# Substitutions in a nanobody directed at a bacterial cytochrome c

The surface covered in this study belongs to a cytochrome c from Alphaproteobacteria. It is formed by several helices and their connecting loops, and it mixes hydrophobic side chains with polar and charged ones. The binder was a 119-residue nanobody, with three variable loops called CDR1, CDR2 and CDR3. All structures were computed, and every verdict on whether binding rose, fell or held was a prediction, not a measurement.

Target sequence: MIRWLFAAALLSAIAPPASAEWTKNQRVRFVGSCIEGCQATPNLSGPGKAACPTACNCLADQGEKTMTPADFEEADKAAAKDKMTPKMDELAKHFPACARQALGR

Starting nanobody: QVQLVESGGGLVQAGGSLRLSCTASGRTSGIASMAWFRQAPGKEREFLATVNFIDDNTYYMDSVKGRFTISRDKGKNTVYLQMDSLKPEDTAVYYCTAFVPGFRWRLYWGQGTQVTVSS

Predicted starting complex, target first:
């Protein structure tokens, strides 16, 4: 008698209920990658590099308003294939404003 | 998903001037900086100048400082390279780049425009 096929299906519902916030792991991954890319901007000034953490946290705050944890993982998978999801593309539009705010402009 | 089109290359006499332009199209909303590189025959690709859209700072390599000027058109994703006092050693293919930070940063390249400086 074989009865273990249905127990595995109940574990597939691990996604948290629809809190709009990213998990701590997701936010840390996003902010870390954003700062690394921001500071790698060719010949960014010292003040510009110092503003990257603030600009990237601004962008993460915006991302948590518009992207669910599932949307984040979709975007991460697409990025591994050198692609961008529509929601990640929309988020990227906020970076110039976040950068200006971080510089006090 | 960003396309860059350079223009303004050509043949010029030593001591002359050229103005290059580069227009970004497609998904341009996240561009944080644009830059110019060149590659002379038999040489490695060389960084020349950048304008940062975050803080509006410019930077130039010593080899072109005082002769080349990078600028941008803020209403368009267009940058320019004004090249004055051109020398035969400035002969190269000139490339435009655009840097897009975000979840995974991206660097985009144009196809290049030829600049030839004759003595």

Residues are numbered sequentially along each chain, without an antibody numbering scheme. Each candidate was made from, and compared with, the best design so far, called the parent. The first parent was the starting nanobody, which the model could not place on the target with confidence.

Candidate 1. Phe103Gly + Arg104Val, both in CDR3, gave a predicted loss. The pair removed an aromatic ring and a positive charge from the loop. Neither parent nor candidate had a reliable placement, so there were no contacts to explain the result or apportion it.

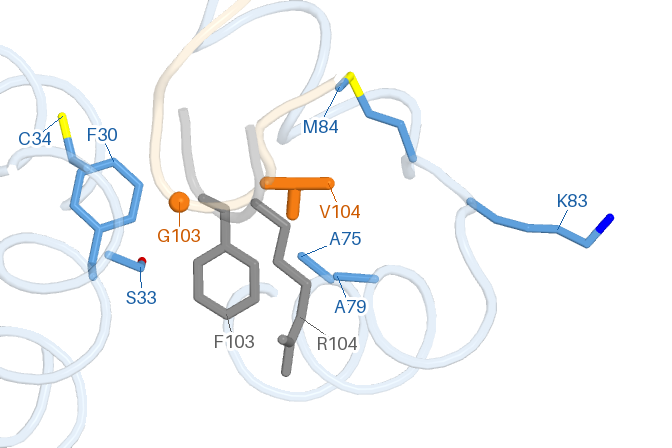
Phe103Gly + Arg104Val near target Phe30, Ser33, Ala75 and Ala79, with old side chains in gray, new ones in orange and target residues in blue. Dashes in these pictures mark polar contacts in a single prediction; the description keeps to bonds found in a majority of the models.

Candidate 2. Gly30Glu, in CDR1, ranked lower than the parent. Glutamate adds a negative charge and restricts a backbone that glycine leaves flexible. Either might have mattered, but the binding position remained too uncertain to tell.

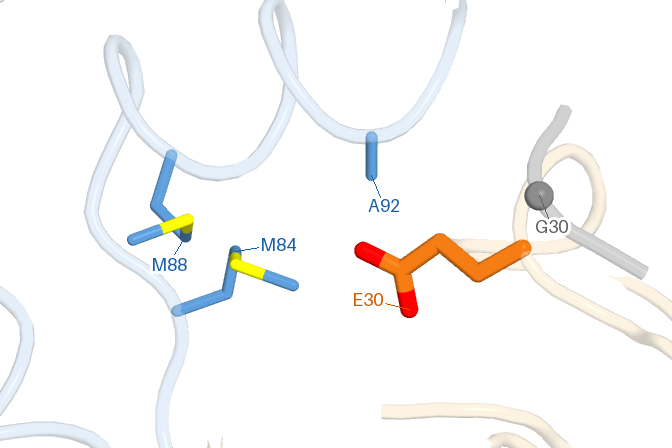
Gly30Glu with target Met84, Met88 and Ala92.

Candidate 3. With Ser29Asp, also in CDR1, the nanobody was less likely to bind, by the model. There were again no dependable contacts. Two acidic substitutions in a row had now ranked lower, a tentative sign that negative charge suited this stretch poorly.

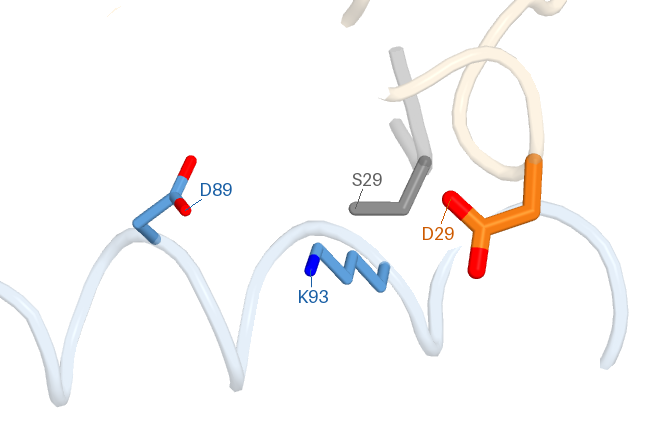
Ser29Asp with target Asp89 and Lys93.

Candidate 4. Tyr59Asn, in CDR2, left the ranking about the same. Exchanging a large ring for a small amide did not settle the nanobody on the target, so the tie said little about this position. The starting design remained the parent.

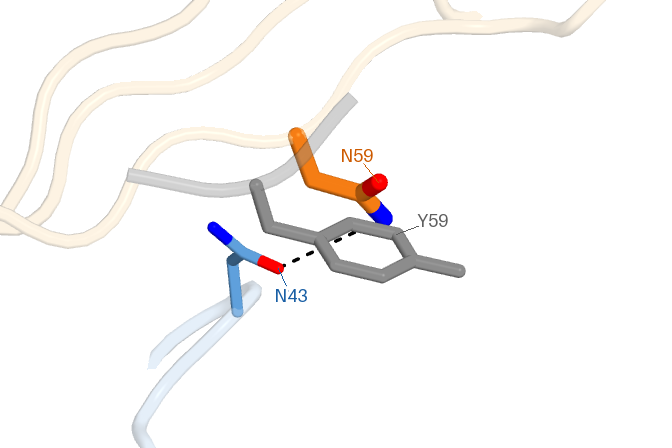
Tyr59Asn with target Asn43.

Candidate 5. Phe99Arg, in CDR3, gave a predicted gain. The model now placed the nanobody confidently, with Arg99 hydrogen-bonded to the backbone of target Gly37 and to target Thr41, where a helix gives way to a loop. Arginine offers hydrogen-bond donors at the end of a long, flexible chain, which phenylalanine cannot, and these may have helped fix the placement. This candidate became the parent.

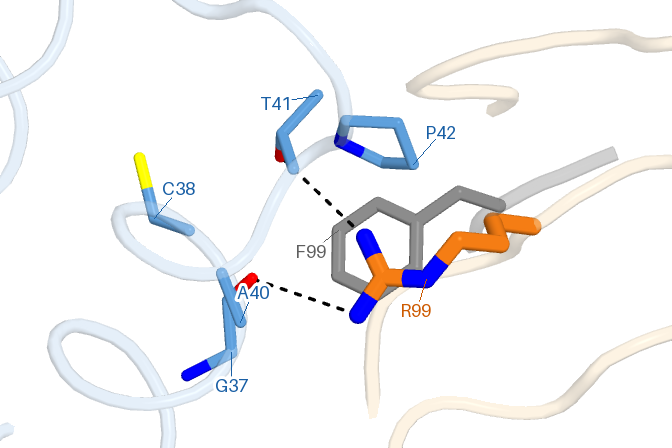
Phe99Arg with target Gly37, Thr41 and Pro42.

Candidate 6. Tyr108Gln, in CDR3, ranked far lower. Tyr108 had only grazed target Met84, yet without it the complex lost its defined arrangement. So slight a contact does not explain the result, and the ring may instead have supported the shape of CDR3.

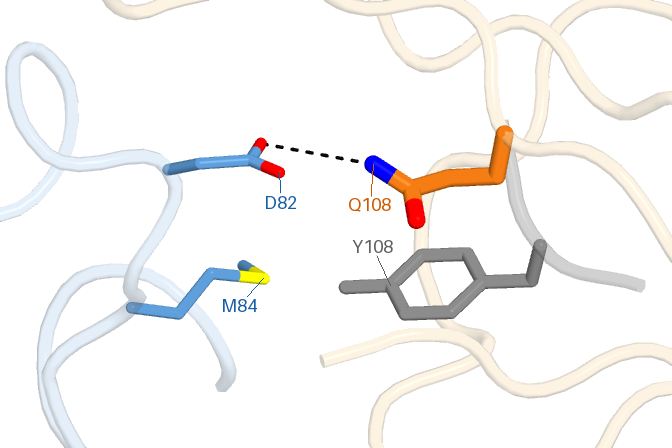
Tyr108Gln with target Asp82 and Met84.

Candidate 7. Ile54Ala, in CDR2, brought a large predicted loss. Ile54 had rested against target Thr41, Leu44 and Phe95, and the alanine version had no reliable placement. A single methyl group probably could not fill the hydrophobic space that the branched isoleucine had occupied.

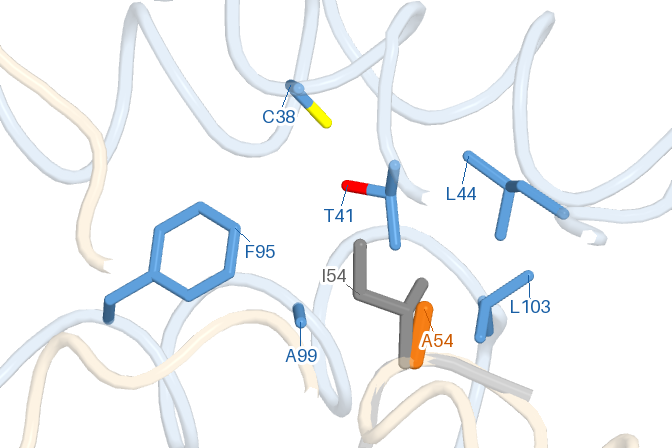
Ile54Ala, laid onto the parent's pose, with target Thr41, Leu44 and Phe95.

Candidate 8. Asp55Val + Arg106Asn made the nanobody much less likely to bind, by the model. In CDR2, Asp55 had hydrogen-bonded to both the side chain and the backbone of target Ser45. In CDR3, Arg106 had bonded to the backbone of target Asp82 and lain against Asp82 and Lys83. Valine has no polar side chain and asparagine lacks arginine's reach and charge, so either substitution could have caused the loss of a defined complex.

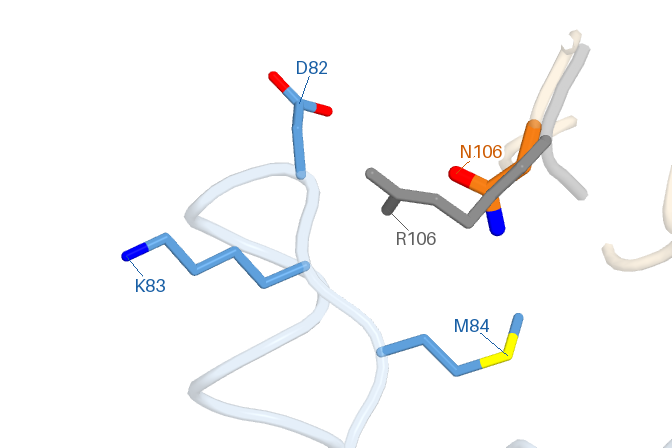
Arg106Asn, laid onto the parent's pose, with target Asp82, Lys83 and Met84.

Candidate 9. For Asn52Thr + Gly102His, the prediction was a large loss. Asn52, in CDR2, had packed against target Thr41 and hydrogen-bonded to the backbone of Asn43, while Gly102, in CDR3, had just brushed target Ser33 and Met88. The candidate could not be positioned reliably. Threonine may have been too short for the bond, or histidine too bulky for the glycine's place, and the two effects could not be separated.

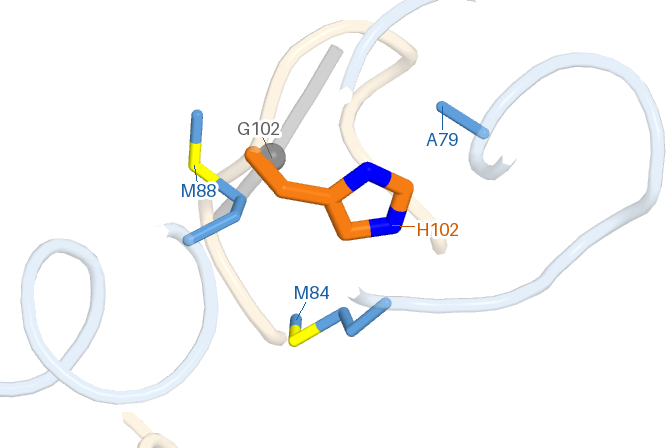
Gly102His with target Ala79, Met84 and Met88.

Candidate 10. Gly30Asn + Arg104Tyr ranked far below the parent. Gly30, in CDR1, had lightly touched target Ala92, Lys93 and Pro96. Arg104, in CDR3, had packed against target Ala79 and formed a salt bridge with Asp82, which a neutral tyrosine cannot do. The placement became uncertain, and this candidate alone could not show which substitution mattered more.

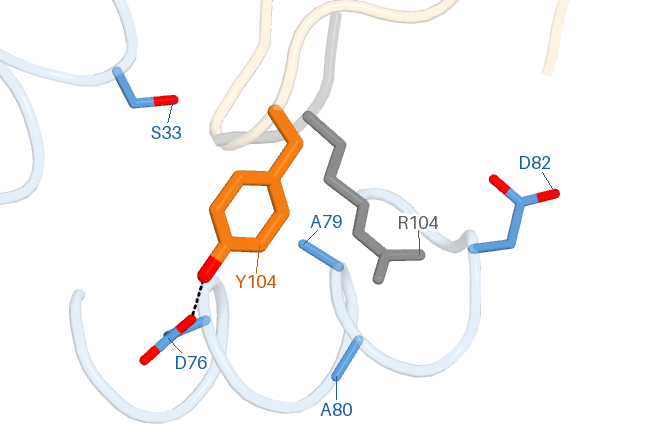
Arg104Tyr with target Asp76, Ala79 and Asp82.

Candidate 11. Asn52Met, in CDR2, produced a large predicted loss. Methionine could not reproduce the amide's hydrogen bond to the backbone of target Asn43, and no dependable complex emerged. This suggested that the position favored a compact polar group over a longer, hydrophobic one. It also fit candidate 9, if threonine there had lacked the right reach.

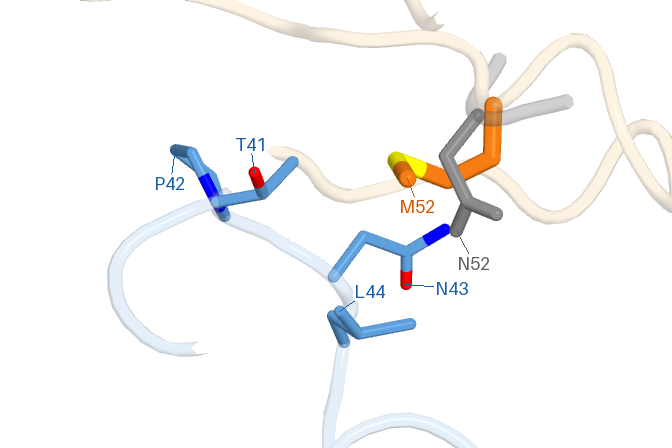
Asn52Met with target Thr41, Pro42 and Asn43.

Candidate 12. Arg104Tyr on its own ranked lower. The tyrosine still lay against target Ala79, but the salt bridge to Asp82 was gone, so the positive charge seemed to be the useful feature. The complex held together here, and the drop was smaller than in candidate 10, implying that Gly30Asn had added to that earlier loss.

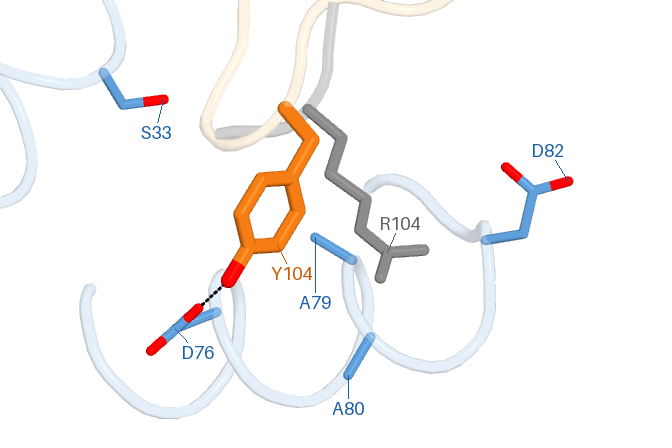
Arg104Tyr with target Asp76, Ala79 and Asp82.

Candidate 13. With Ala32Phe, in CDR1, binding became far less likely, by the model. Ala32 had sat against target Phe95, and the phenylalanine version had no well-defined placement. A ring beside a ring can be favorable, but there was probably room here only for a small side chain.

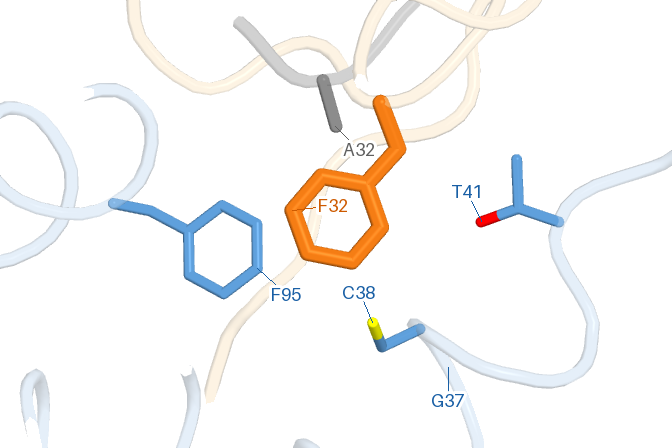
Ala32Phe with target Gly37, Thr41 and Phe95.

Candidate 14. Phe103Ile, in CDR3, brought a large predicted gain. Phe103 had packed against target Phe30, Phe72, Ala75, Asp76 and Met88, with its backbone hydrogen-bonded to Ser33. Isoleucine kept all of these but Phe30. Elsewhere, binder Pro101 reached target Leu59, and binder Trp105 and Asn57 bonded to the backbones of target Ser33 and Asn43, respectively. Binder Asn52 lost its bond to Asn43, and Arg99 its bond to Thr41. The smaller side chain may have let CDR3 seat better in this largely hydrophobic pocket. This candidate became the parent.

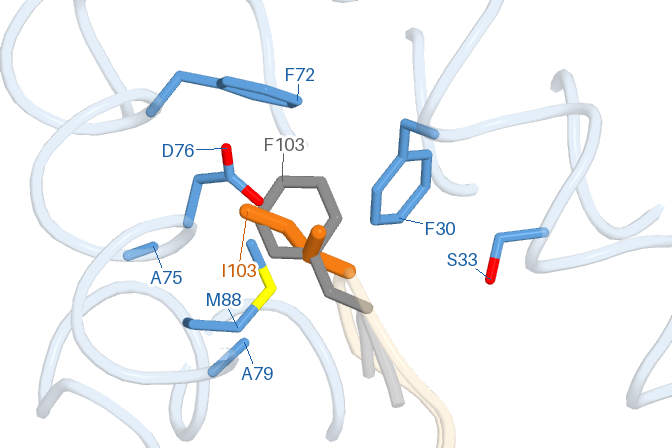
Phe103Ile with target Phe30, Phe72, Ala75, Asp76 and Met88.

Candidate 15. Ser29His, in CDR1, made no appreciable difference to the ranking. Ser29 had only skimmed target Lys93 and Pro96. Histidine packed against Lys93, and the backbone of binder Gln1 gained a hydrogen bond to target Asp89. The ring evidently fit, but the added contacts brought no predicted benefit, and the parent was kept.

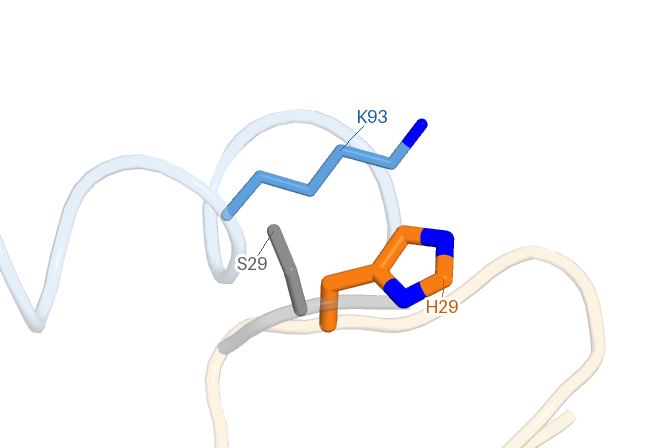
Ser29His with target Lys93.

Candidate 16. Arg99Gln, in CDR3, led to a predicted loss. Arginine had bonded to the backbone of target Gly37, whereas the shorter, neutral glutamine held no steady contact. Binder Ile103 picked up target Phe30, but Pro101 left target Leu59 and Trp105 lost its bonds to the backbones of target Ser33 and Cys34. Arg99 thus appeared to help position the rest of the loop.

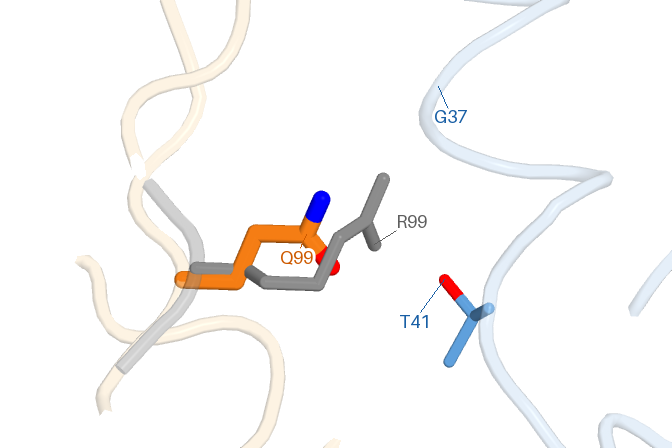
Arg99Gln with target Gly37 and Thr41.

Candidate 17. Ser29Ala + Ile103Pro ranked below the parent. Ala29 touched target Lys93 and Pro96 as faintly as serine had, and binder Gln1 gained a backbone bond to target Asp89. Pro103 kept the backbone bond to target Ser33 and the packing against Ala75, Asp76 and Met88, but exchanged Phe72 for Ala79. Shallower filling of the pocket by proline was a plausible cause, although neither substitution was tested alone.

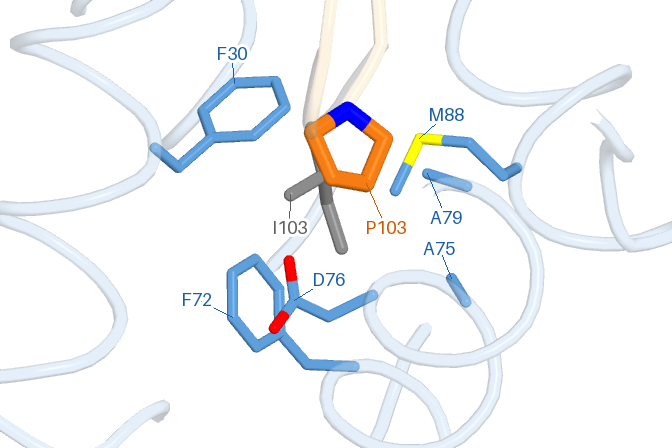
Ile103Pro with target Phe72, Ala75, Ala79 and Met88.

Candidate 18. Ser29His + Pro101Leu made the nanobody more likely to bind, by the model. In place of serine's faint contacts, His29 hydrogen-bonded to target Asp89 through both backbone and side chain, and packed against Asp89, Ala92 and Lys93. Leu101, in CDR3, met the same target residues as proline, Leu59 and Phe95. Binder Arg27 gained packing with target Met84 and Pro86 and a bond to the Met84 backbone, while binder Ala32, Thr50 and Asn57 lost contacts with target Phe95, Pro42 and Asn43, respectively. Since Ser29His alone had been neutral, the gain probably depended on leucine, by itself or with histidine, perhaps through a better hydrophobic fit. Both substitutions were carried forward.

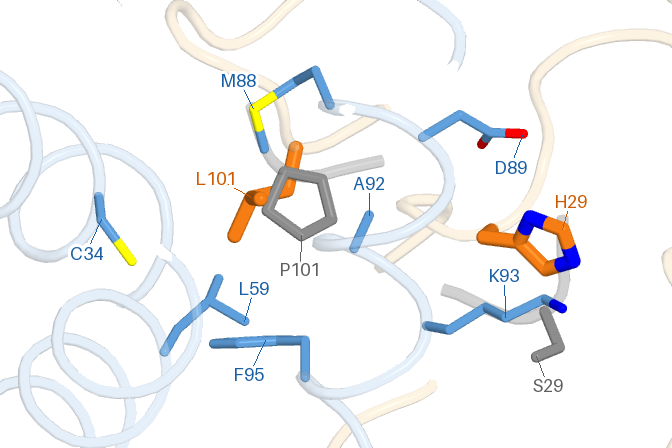
Ser29His + Pro101Leu with target Leu59, Asp89, Ala92, Lys93 and Phe95.

Candidate 19. Arg99Tyr, in CDR3, resulted in a large predicted loss. Like arginine, tyrosine bonded to the backbone of target Gly37 and lay against Pro42, and it added packing with Gly37 and Thr41. Binder Ile103 also gained target Ala79. However, binder His29 lost its side-chain bond to target Asp89, Asn52 its packing with Thr41, and Trp105 its bond to the Cys34 backbone. The Gly37 bond was therefore not enough, and the rigid ring may have displaced the surrounding loops.

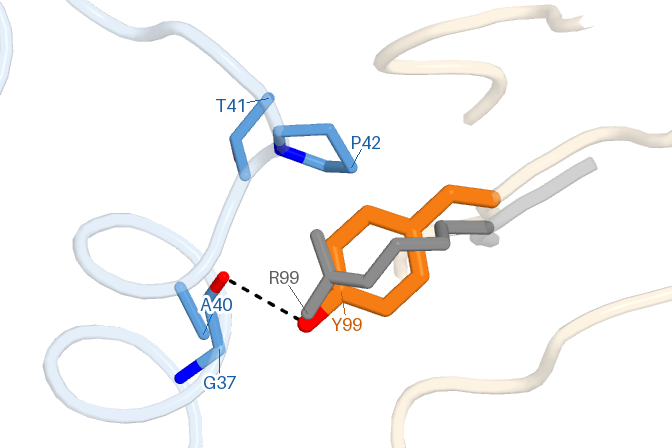
Arg99Tyr with target Gly37, Thr41 and Pro42.

The best design overall was candidate 18, carrying Ser29His + Phe99Arg + Pro101Leu + Phe103Ile. It ranked far higher than the starting nanobody, and its interface was predicted with confidence.

Final nanobody: QVQLVESGGGLVQAGGSLRLSCTASGRTHGIASMAWFRQAPGKEREFLATVNFIDDNTYYMDSVKGRFTISRDKGKNTVYLQMDSLKPEDTAVYYCTARVLGIRWRLYWGQGTQVTVSS

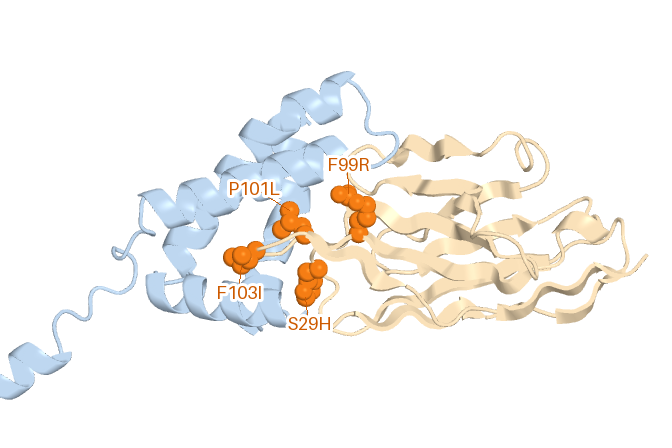
The whole final complex, with the target in pale blue, the binder in pale orange and the side chains that differ from the start as orange spheres.

For this target, the predictions favored a CDR3 that set aliphatic side chains into the hydrophobic patches and surrounded them with polar contacts. Binder position 103 did best with isoleucine, which in the final model met target Phe30, Phe72, Ala75, Asp76 and Met88. Leucine at binder 101, adopted together with His29, covered target Leu59 and Phe95. Binder 99 favored arginine, bonded to the target Gly37 backbone, over phenylalanine, glutamine or tyrosine. Positive charge suited binder 104 and probably 106, whose arginines ended in salt bridges with target Asp76 and Asp82, respectively. Binder Trp105 bonded to the backbones of target Ser33 and Cys34, though it was never varied.

In CDR2, the predictions favored a compact amide at 52 for the target Asn43 backbone and a sizeable hydrophobic side chain at 54 for target Thr41, Leu44 and Phe95. Binder Asp55 bonded to target Ser45, but was only replaced as part of a pair. In CDR1, Arg27 and His29 engaged the target around Met84 and Asp89, while glycine at 30 and alanine at 32 were best left small.

The model's results argued against acidic residues at binder 29 or 30, aromatic rings at 32 or 99, trimming Ile54, and removing the charge at 104. They also favored keeping Tyr108, whose replacement brought a large predicted loss even though it hardly met the target.